The target is an ATP-binding protein from Eubacteriales, or possibly one domain of it: MERRKEVIEVEAVSGNLDQVTGFVEKQVLQMGCPPKLAMQIILAVEEAFVNVVDYAYAPEIGMCRIAVETAQLDEGRGDAVITFIDSGKAFNPLLKENPDITLSVDERQIGGLGIYMVKEIMDSVTYEYKDAENHLTMVKSW

The starting design is a 68-residue minibinder: PLIVIFAILAVIKRRKARNPGSIFNRLESDRYLDDLERDLERHAGEEETPEARDEFWDRLYEEAKRNQ

Co-folded model of the target and the binder:
Amino acid sequence: MERRKEVIEVEAVSGNLDQVTGFVEKQVLQMGCPPKLAMQIILAVEEAFVNVVDYAYAPEIGMCRIAVETAQLDEGRGDAVITFIDSGKAFNPLLKENPDITLSVDERQIGGLGIYMVKEIMDSVTYEYKDAENHLTMVKSW
Amino acid sequence: PLIVIFAILAVIKRRKARNPGSIFNRLESDRYLDDLERDLERHAGEEETPEARDEFWDRLYEEAKRNQ
């Protein structure tokens, strides 16, 4: 079993989105994550970062720390634990009401879909407010 | 119905429109996503199965490889 932890810290602005997604993609691929699954993880990572940009500090600018813990297990299995940390306003994105996805394609609801998608992609999504920080943790295994 | 698949597709399209830096602007063309949505709508009355969701991800991934 091989385990790694890598961390970056960036300003929570839309211009840093590519840096964040690239960082996470590199970490999971290096530890054996299948490329198709890495694409799914990146979609969830993008949504998590955009939520920090939109809600944590606006209209001010603050920092976002992204920690990626990866493990390489037997038989090509592994996992990733991805944590988004900010010191902005306390806000639990998991409490957003899920959209009514039973509606037809033409009646699709735009708001609230992002966190619903994250919950569908990831095996686990949890939130904790501690030490004056928001911690959003997403877990995916392969 | 392909409910979860259409929700995911809607999120991807929204992110591409709102964030020029979104990785999906490099991986998936707007035309491809529109064509995929139209194709899926022809089958919207069908039950969404785990196999259908996996095929959806396969299709997105293969297009992403083409655009690398």
């Amino acid at each position: 079993m091989e385990r790694r932890k890598e961390v970056i810290e960036v300003e929570a602005v839309s211009g840093n989105l590519d840096q964040v997604t690239g960082f996470v993609e590199k970490q999971v691929l290096q530890m054996g994550c299948p490329p198709k699954l890495a694409m799914q993880i990146i979609l969830a990572v993008e949504e998590a970062f955009v939520n920090v940009v939109d809600y944590a500090y606006a209209p001010e600018i603050g920092m976002c720390r992204i920690a990626v813990e990866t493990a390489q297990l037997d038989e090509g299995r592994g996992d990733a634990v991805i944590t988004f940390i900010d010191s902005g306003k306390a806000f639990n994105p998991l409490l957003k009401e899920n959209p009514d996805i039973t509606l037809s394609v033409d009646e699709r609801q735009i708001g609230g879909l992002g966190i619903y998608m994250v919950k569908e992609i990831m095996d686990s999504v949890t939130y904790e407010y501690k030490d004056a920080e928001n911690h959003l943790t997403m877990v995916k295994s392969w | 119905p392909l409910i979860v698949i259409f929700a995911i597709l809607a999120v991807i399209k929204r992110r591409k429109a709102r964030n020029p830096g979104s990785i999906f602007n490099r991986l998936e063309s707007d035309r491809y996503l529109d064509d995929l949505e139209r194709d899926l709508e022809r089958h919207a009355g069908e039950e969404e199965t785990p196999e259908a969701r996996d095929e959806f991800w396969d299709r997105l991934y293969e297009e992403a490889k083409r655009n690398q």

The site is largely helical. Binder helix 1 covers the target's hydrophobic Leu43, Leu113, Tyr116 and Met117 and reaches its acidic Glu46 and Glu47. The following loop and helix 2 approach target Leu17 and Asp18, while helix 4 lies against target Pro35, Lys36 and Met39. All structures and binding effects described here are computed and would need experimental confirmation. Each variant is compared with its parent, the best design up to that point.

## E41D

Binder Glu41, in helix 3, makes no stable contact with the target. Shortening it to aspartate is predicted to impair binding, and the change is dropped. Asp41 is equally detached, so the contacts do not explain the loss.

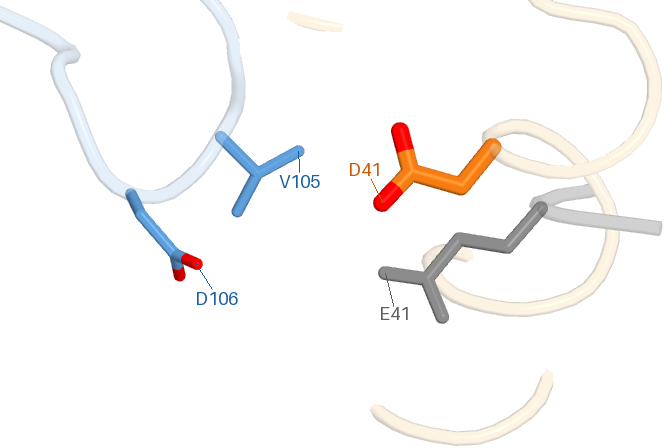
E41D with target Val105 and Asp106; close-ups show the old side chain in gray, the new in orange and target residues in blue. The close-ups each come from a single predicted structure, whose polar contacts are dashed; a bond that most other predictions lack is treated as absent in the text.

## G21D

Aspartate replaces the binder's loop residue Gly21, which grazes target Leu17 and Asp18. Predicted binding is stronger, and this variant becomes the parent. Asp21 additionally brushes target Ser14 and Gly15, while the backbone of binder Ile23 gains a hydrogen bond to target Glu46. Replacing a flexible glycine may steady the loop.

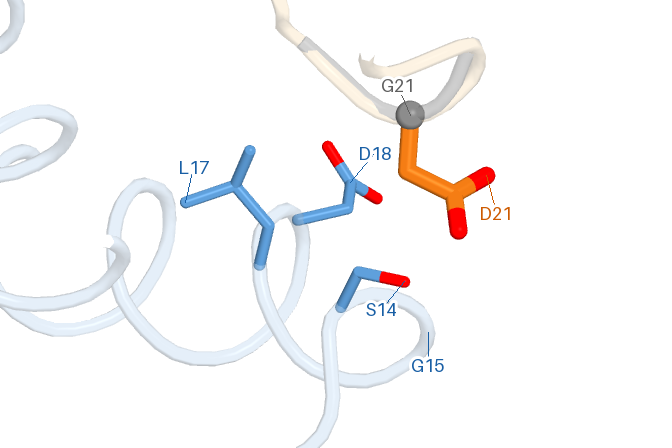
G21D with target Ser14, Gly15, Leu17 and Asp18.

## R26V/E28D

Binder Arg26, in helix 2, forms a salt bridge with target Asp18, and loop residue Glu28 lightly contacts target Met39. The R26V/E28D pair is strongly disfavored by the calculation. Neither replacement keeps a stable contact. The lost salt bridge may contribute, although the two changes cannot be separated.

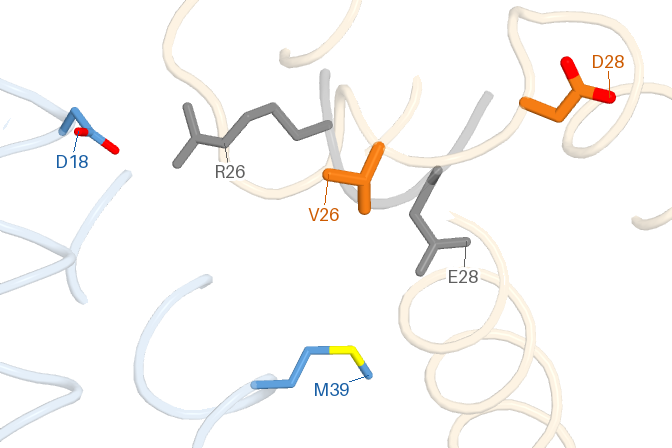
R26V/E28D with target Asp18 and Met39.

## L60F

Binder Leu60, in helix 4, just reaches target Met39. Phenylalanine here is expected to reduce affinity sharply. The ring packs against Met39, as binder Leu27 and Tyr61 now do, but binder Phe24 loses that contact. The added bulk may disturb how the binder's helices fit around the methionine.

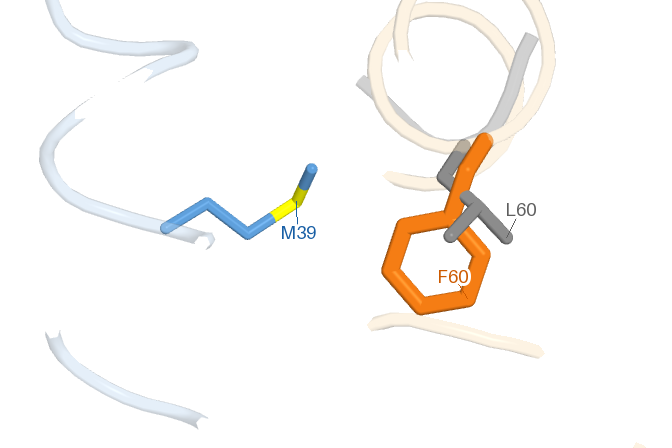
L60F with target Met39.

## V11Y/N19T/Y61N

Binder Val11, in helix 1, rests on target Leu113 and Met117; loop residue Asn19 skims target Ser14, Leu17 and Val50; and Tyr61, in helix 4, covers target Pro35 and Lys36. With V11Y/N19T/Y61N, predicted binding is far weaker. No reliable bound arrangement emerges. Tyrosine may be too large for position 11, though any of the changes could be responsible.

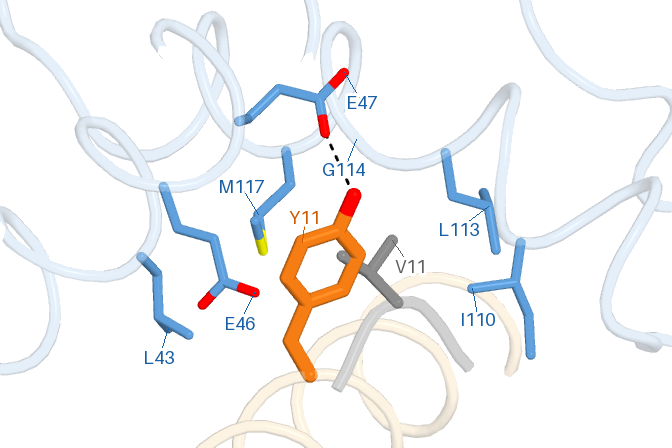
V11Y with nearby target residues, including Leu113 and Met117.

## A10V/L60N

Binder Ala10, in helix 1, lies at the edge of target Val105 and Leu113, as Leu60 does at target Met39. Changing them to valine and asparagine is predicted to be highly deleterious. The binder cannot be placed with confidence. One possibility is that a polar residue at position 60 weakens its internal packing.

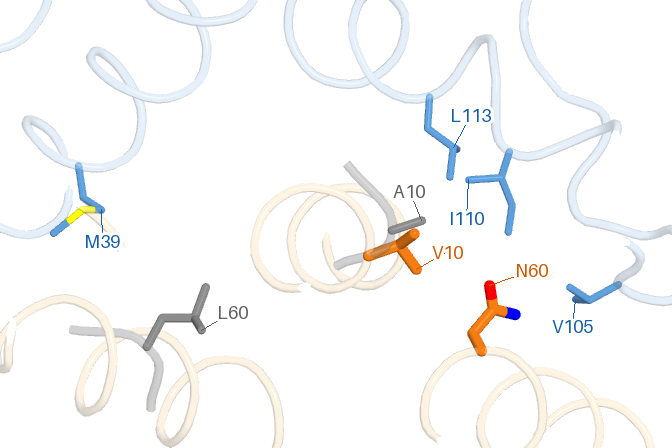
A10V/L60N with target Met39, Val105, Ile110 and Leu113.

## R14Q

Binder Arg14, in helix 1, pairs with target Glu47, and both packs against target Ile110 and hydrogen-bonds to its backbone. Glutamine is disfavored by the calculation. It retains only the packing, which suggests that arginine's charged, hydrogen-bonding tip matters here.

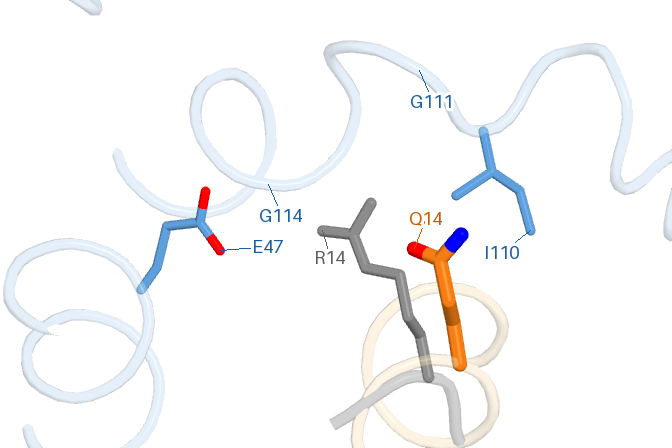
R14Q with target Glu47, Ile110, Gly111 and Gly114.

## V11E/D58Y/L60K

Binder Val11 sits on target Leu113 and Met117, while in helix 4 Asp58 pairs with target Lys36 and Leu60 grazes target Met39. V11E/D58Y/L60K is predicted to impair binding severely. The modelled complex is too uncertain to assign contacts. Placing charges at two hydrophobic positions and removing a salt bridge are all plausible causes.

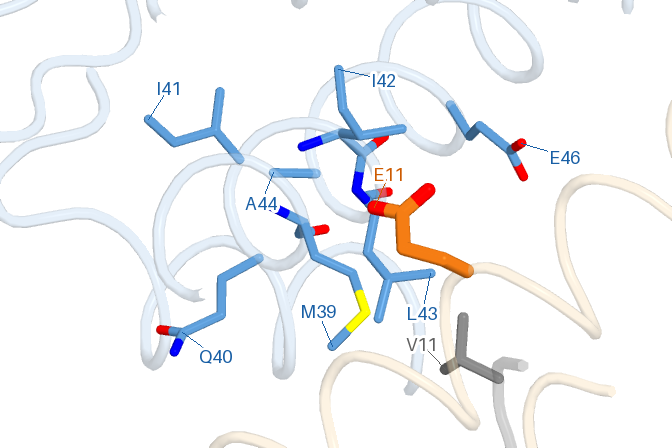
V11E, laid onto the parent's pose, with target residues including Met39, Leu43 and Glu46.

## R15L/I23R/P50E

Binder Arg15, in helix 1, pairs with target Glu47 and touches target Val50. Ile23, in helix 2, bonds through its backbone to target Glu46, and Pro50, in helix 4, has no lasting contact. R15L/I23R/P50E is expected to reduce affinity. Leu15 packs against target Glu46 and Val50, Glu50 stays clear, and Arg23 forms salt bridges with target Asp18 and Glu25. Binder Arg26 loses its own bridge to Asp18, so the new arginine may partly displace existing interactions.

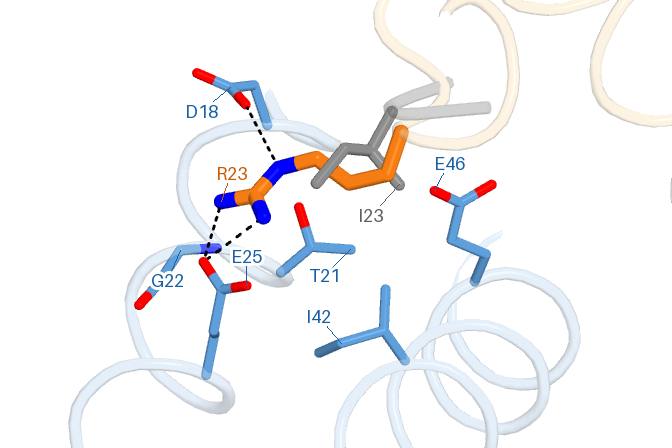
I23R with target residues including Asp18, Glu25, Ile42 and Glu46.

## R15N/E55R

Asparagine now replaces binder Arg15, beside target Glu47 and Val50, and arginine replaces Glu55, a helix 4 residue off the interface. The pair is predicted to improve binding and is carried forward. Asn15 hydrogen-bonds to target Glu46 and Glu47, and binder Ile3, Ile8 and Val11 gain packing contacts. A shorter residue may let helix 1 settle closer, although Arg55, still without a partner, could contribute through its charge.

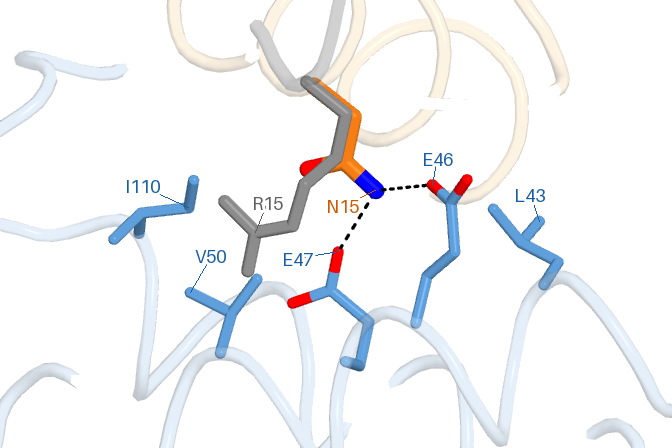
R15N with target residues including Glu46, Glu47 and Val50.

## N15L/N19F/E28F

In the new parent, Asn15 bonds to target Glu46 and Glu47, Asn19 lies against target Leu17, and Glu28 brushes target Met39. N15L/N19F/E28F is favored by the calculation and becomes the parent. Leu15 packs against target Glu46 and Val50, and Phe19 spans target Ser14, Leu17 and Val50, while Phe28 remains peripheral. Hydrophobic burial around Val50 may outweigh the lost hydrogen bonds, but no single change can be credited.

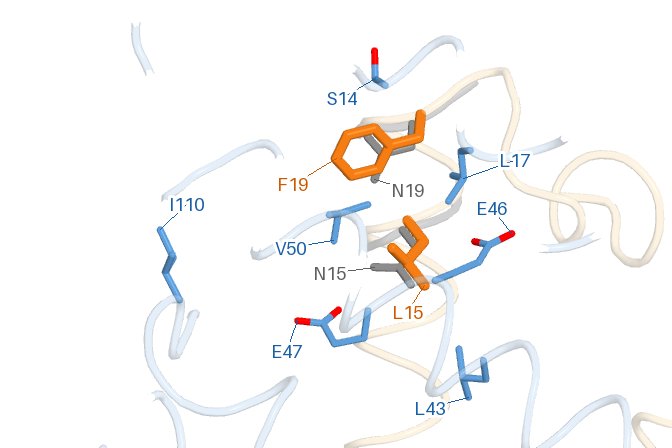
N15L/N19F with target residues including Ser14, Leu17, Glu46 and Val50.

## F19N/D21N/E41R

Binder Phe19 covers target Ser14, Leu17 and Val50, Asp21 skims target Ser14, Gly15, Leu17 and Asp18, and Glu41 is uninvolved. F19N/D21N/E41R is predicted to be neutral, so the parent stays. Asn19 keeps only Leu17, Arg41 finds no partner, and binder Arg26 loses its salt bridge. New hydrogen bonds from Asn21 to the backbone of target Ser14 and Gly15 may compensate.

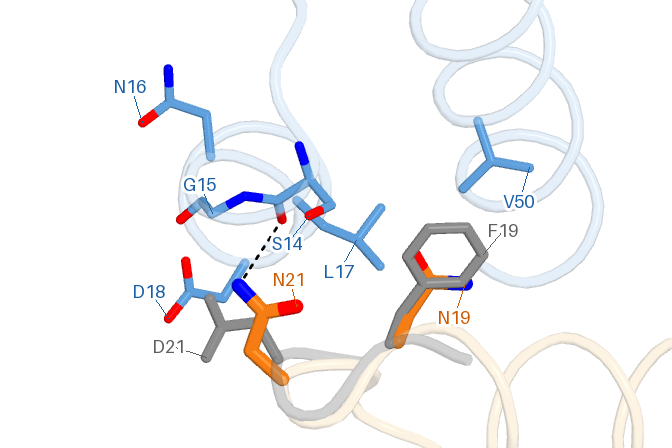
F19N/D21N with target Ser14 through Asp18, and Val50.

## A7L/F19N/G45D

F19N, at the same target patch, is here combined with changes at binder Ala7, which faces target Leu113 and Tyr116 from helix 1, and Gly45, in a loop off the interface. Predicted binding is essentially unchanged, and the parent is retained. Leu7 also reaches target Met117, Asn19 again holds only target Leu17, and Asp45 has no partner. Binder Ile3 and Val4 lose target Tyr116, so gains and losses may cancel.

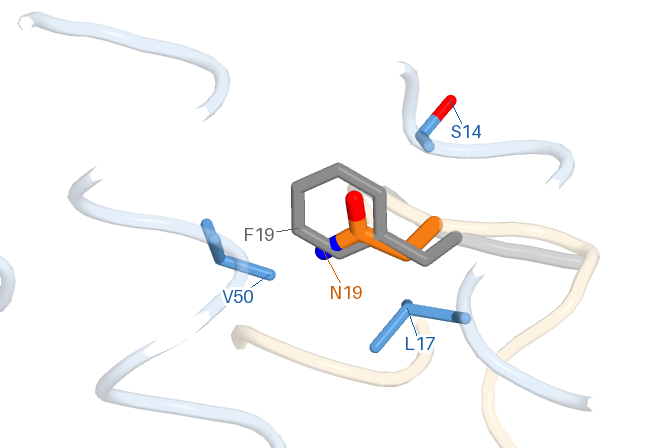
F19N with target Ser14, Leu17 and Val50.

## V4F/F19I

Binder Val4, early in helix 1, contacts target Tyr116 and Glu120, and Phe19 lies over target Ser14, Leu17 and Val50. V4F/F19I is predicted to be deleterious. Ile19 keeps the same partners, whereas Phe4 trades Tyr116 for target Ile121, which binder Ile8 loses. This points tentatively to crowding at position 4.

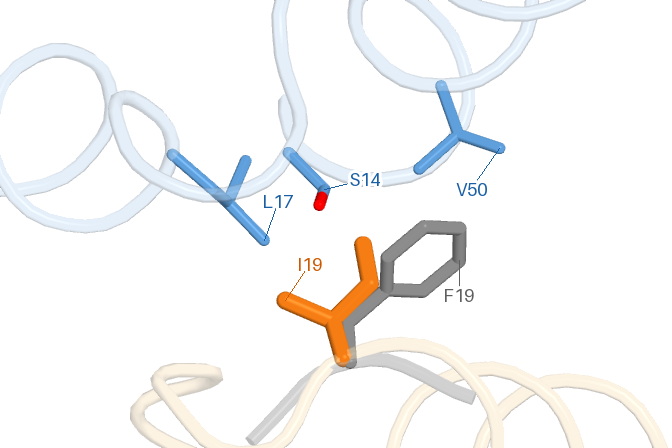
F19I with target Ser14, Leu17 and Val50.

## Y61I

Isoleucine replaces binder Tyr61, which rests against target Pro35 and Lys36. The calculation shows no clear preference, and the change is not kept. Ile61 preserves both contacts, suggesting that nonpolar bulk suffices without the ring or hydroxyl.

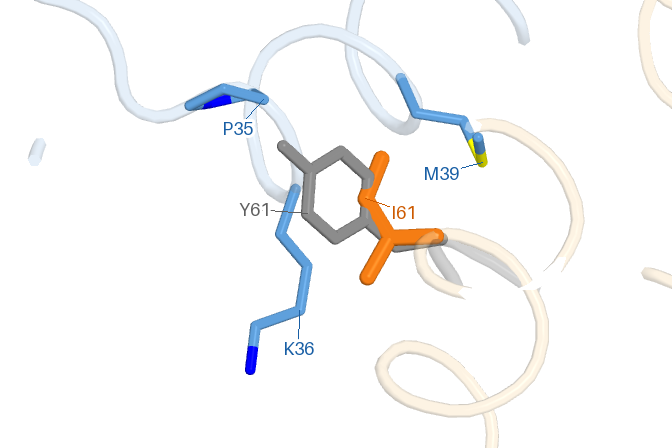
Y61I with target Pro35, Lys36 and Met39.

## R14E/L15T/R18K

Along binder helix 1, Arg14 engages target Glu47 and Ile110, Leu15 meets target Glu46 and Val50, and Arg18 pairs with target Asp54. R14E/L15T/R18K is expected to reduce affinity greatly. Lys18 preserves its salt bridge and Thr15 hydrogen-bonds to Glu47, but Glu14 only grazes target Gly111 and Leu113. Charge reversal near Glu47 is a likely contributor, consistent with R14Q.

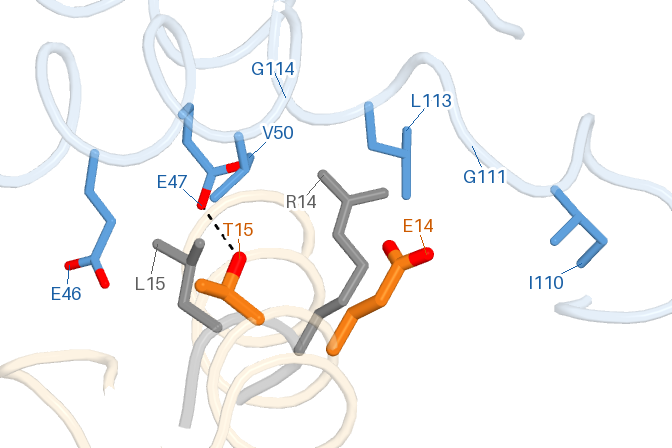
R14E/L15T with target residues including Glu46, Glu47, Val50 and Ile110.

## R53Q/D54M

In binder helix 4, Arg53 and Asp54 form salt bridges with target Glu120 and Lys36, respectively. R53Q/D54M is predicted to be about neutral and is not adopted. Gln53 has no stable contact, and Met54 only just reaches Lys36. These bridges may add little, perhaps because water competes for the charges and binder Asp58 still pairs with the lysine.

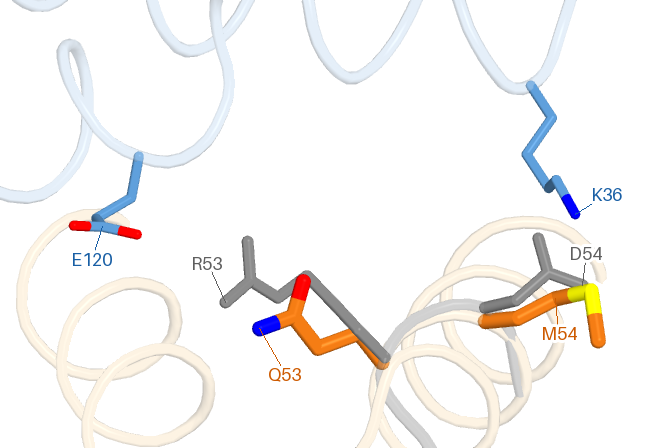
R53Q/D54M with target Lys36 and Glu120.

## The resulting design

The best design carries R15L/N19F/G21D/E28F/E55R, and its predicted binding is far stronger than that of the start, with a confidently modelled interface: PLIVIFAILAVIKRLKARFPDSIFNRLFSDRYLDDLERDLERHAGEEETPEARDRFWDRLYEEAKRNQ

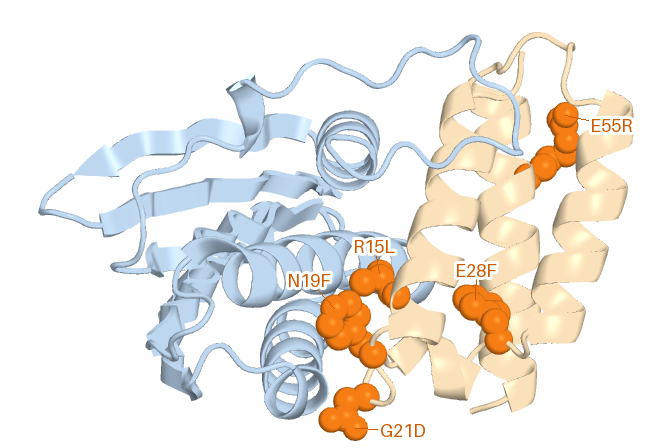
The final complex, with the target in pale blue, the binder in pale orange and side chains that differ from the start as orange spheres.

The predictions favor a helix 1 whose aliphatic residues, Val4, Ala7, Ile8 and Val11, cover the target surface around Leu113, Tyr116 and Met117. They also favor Arg14 facing target Glu47 and Ile110, and aspartate over glycine at binder position 21. Binder Leu15 and Phe19 suit the area around target Val50, although their predicted benefit appears only in combination, and asparagine at 19 can be tolerated.

On helix 4, binder Trp57, Asp58 and Tyr61 surround target Lys36. Isoleucine serves about equally at 61, and the salt bridges from binder positions 53 and 54 appear dispensable. The calculations disfavor removing the positive charge at binder position 14, enlarging Leu60 and, for unclear reasons, shortening Glu41. Combined changes also caution, less specifically, against aromatic bulk at 4 or 11, charge at 11, polar residues at 60, and the R26V/E28D pair.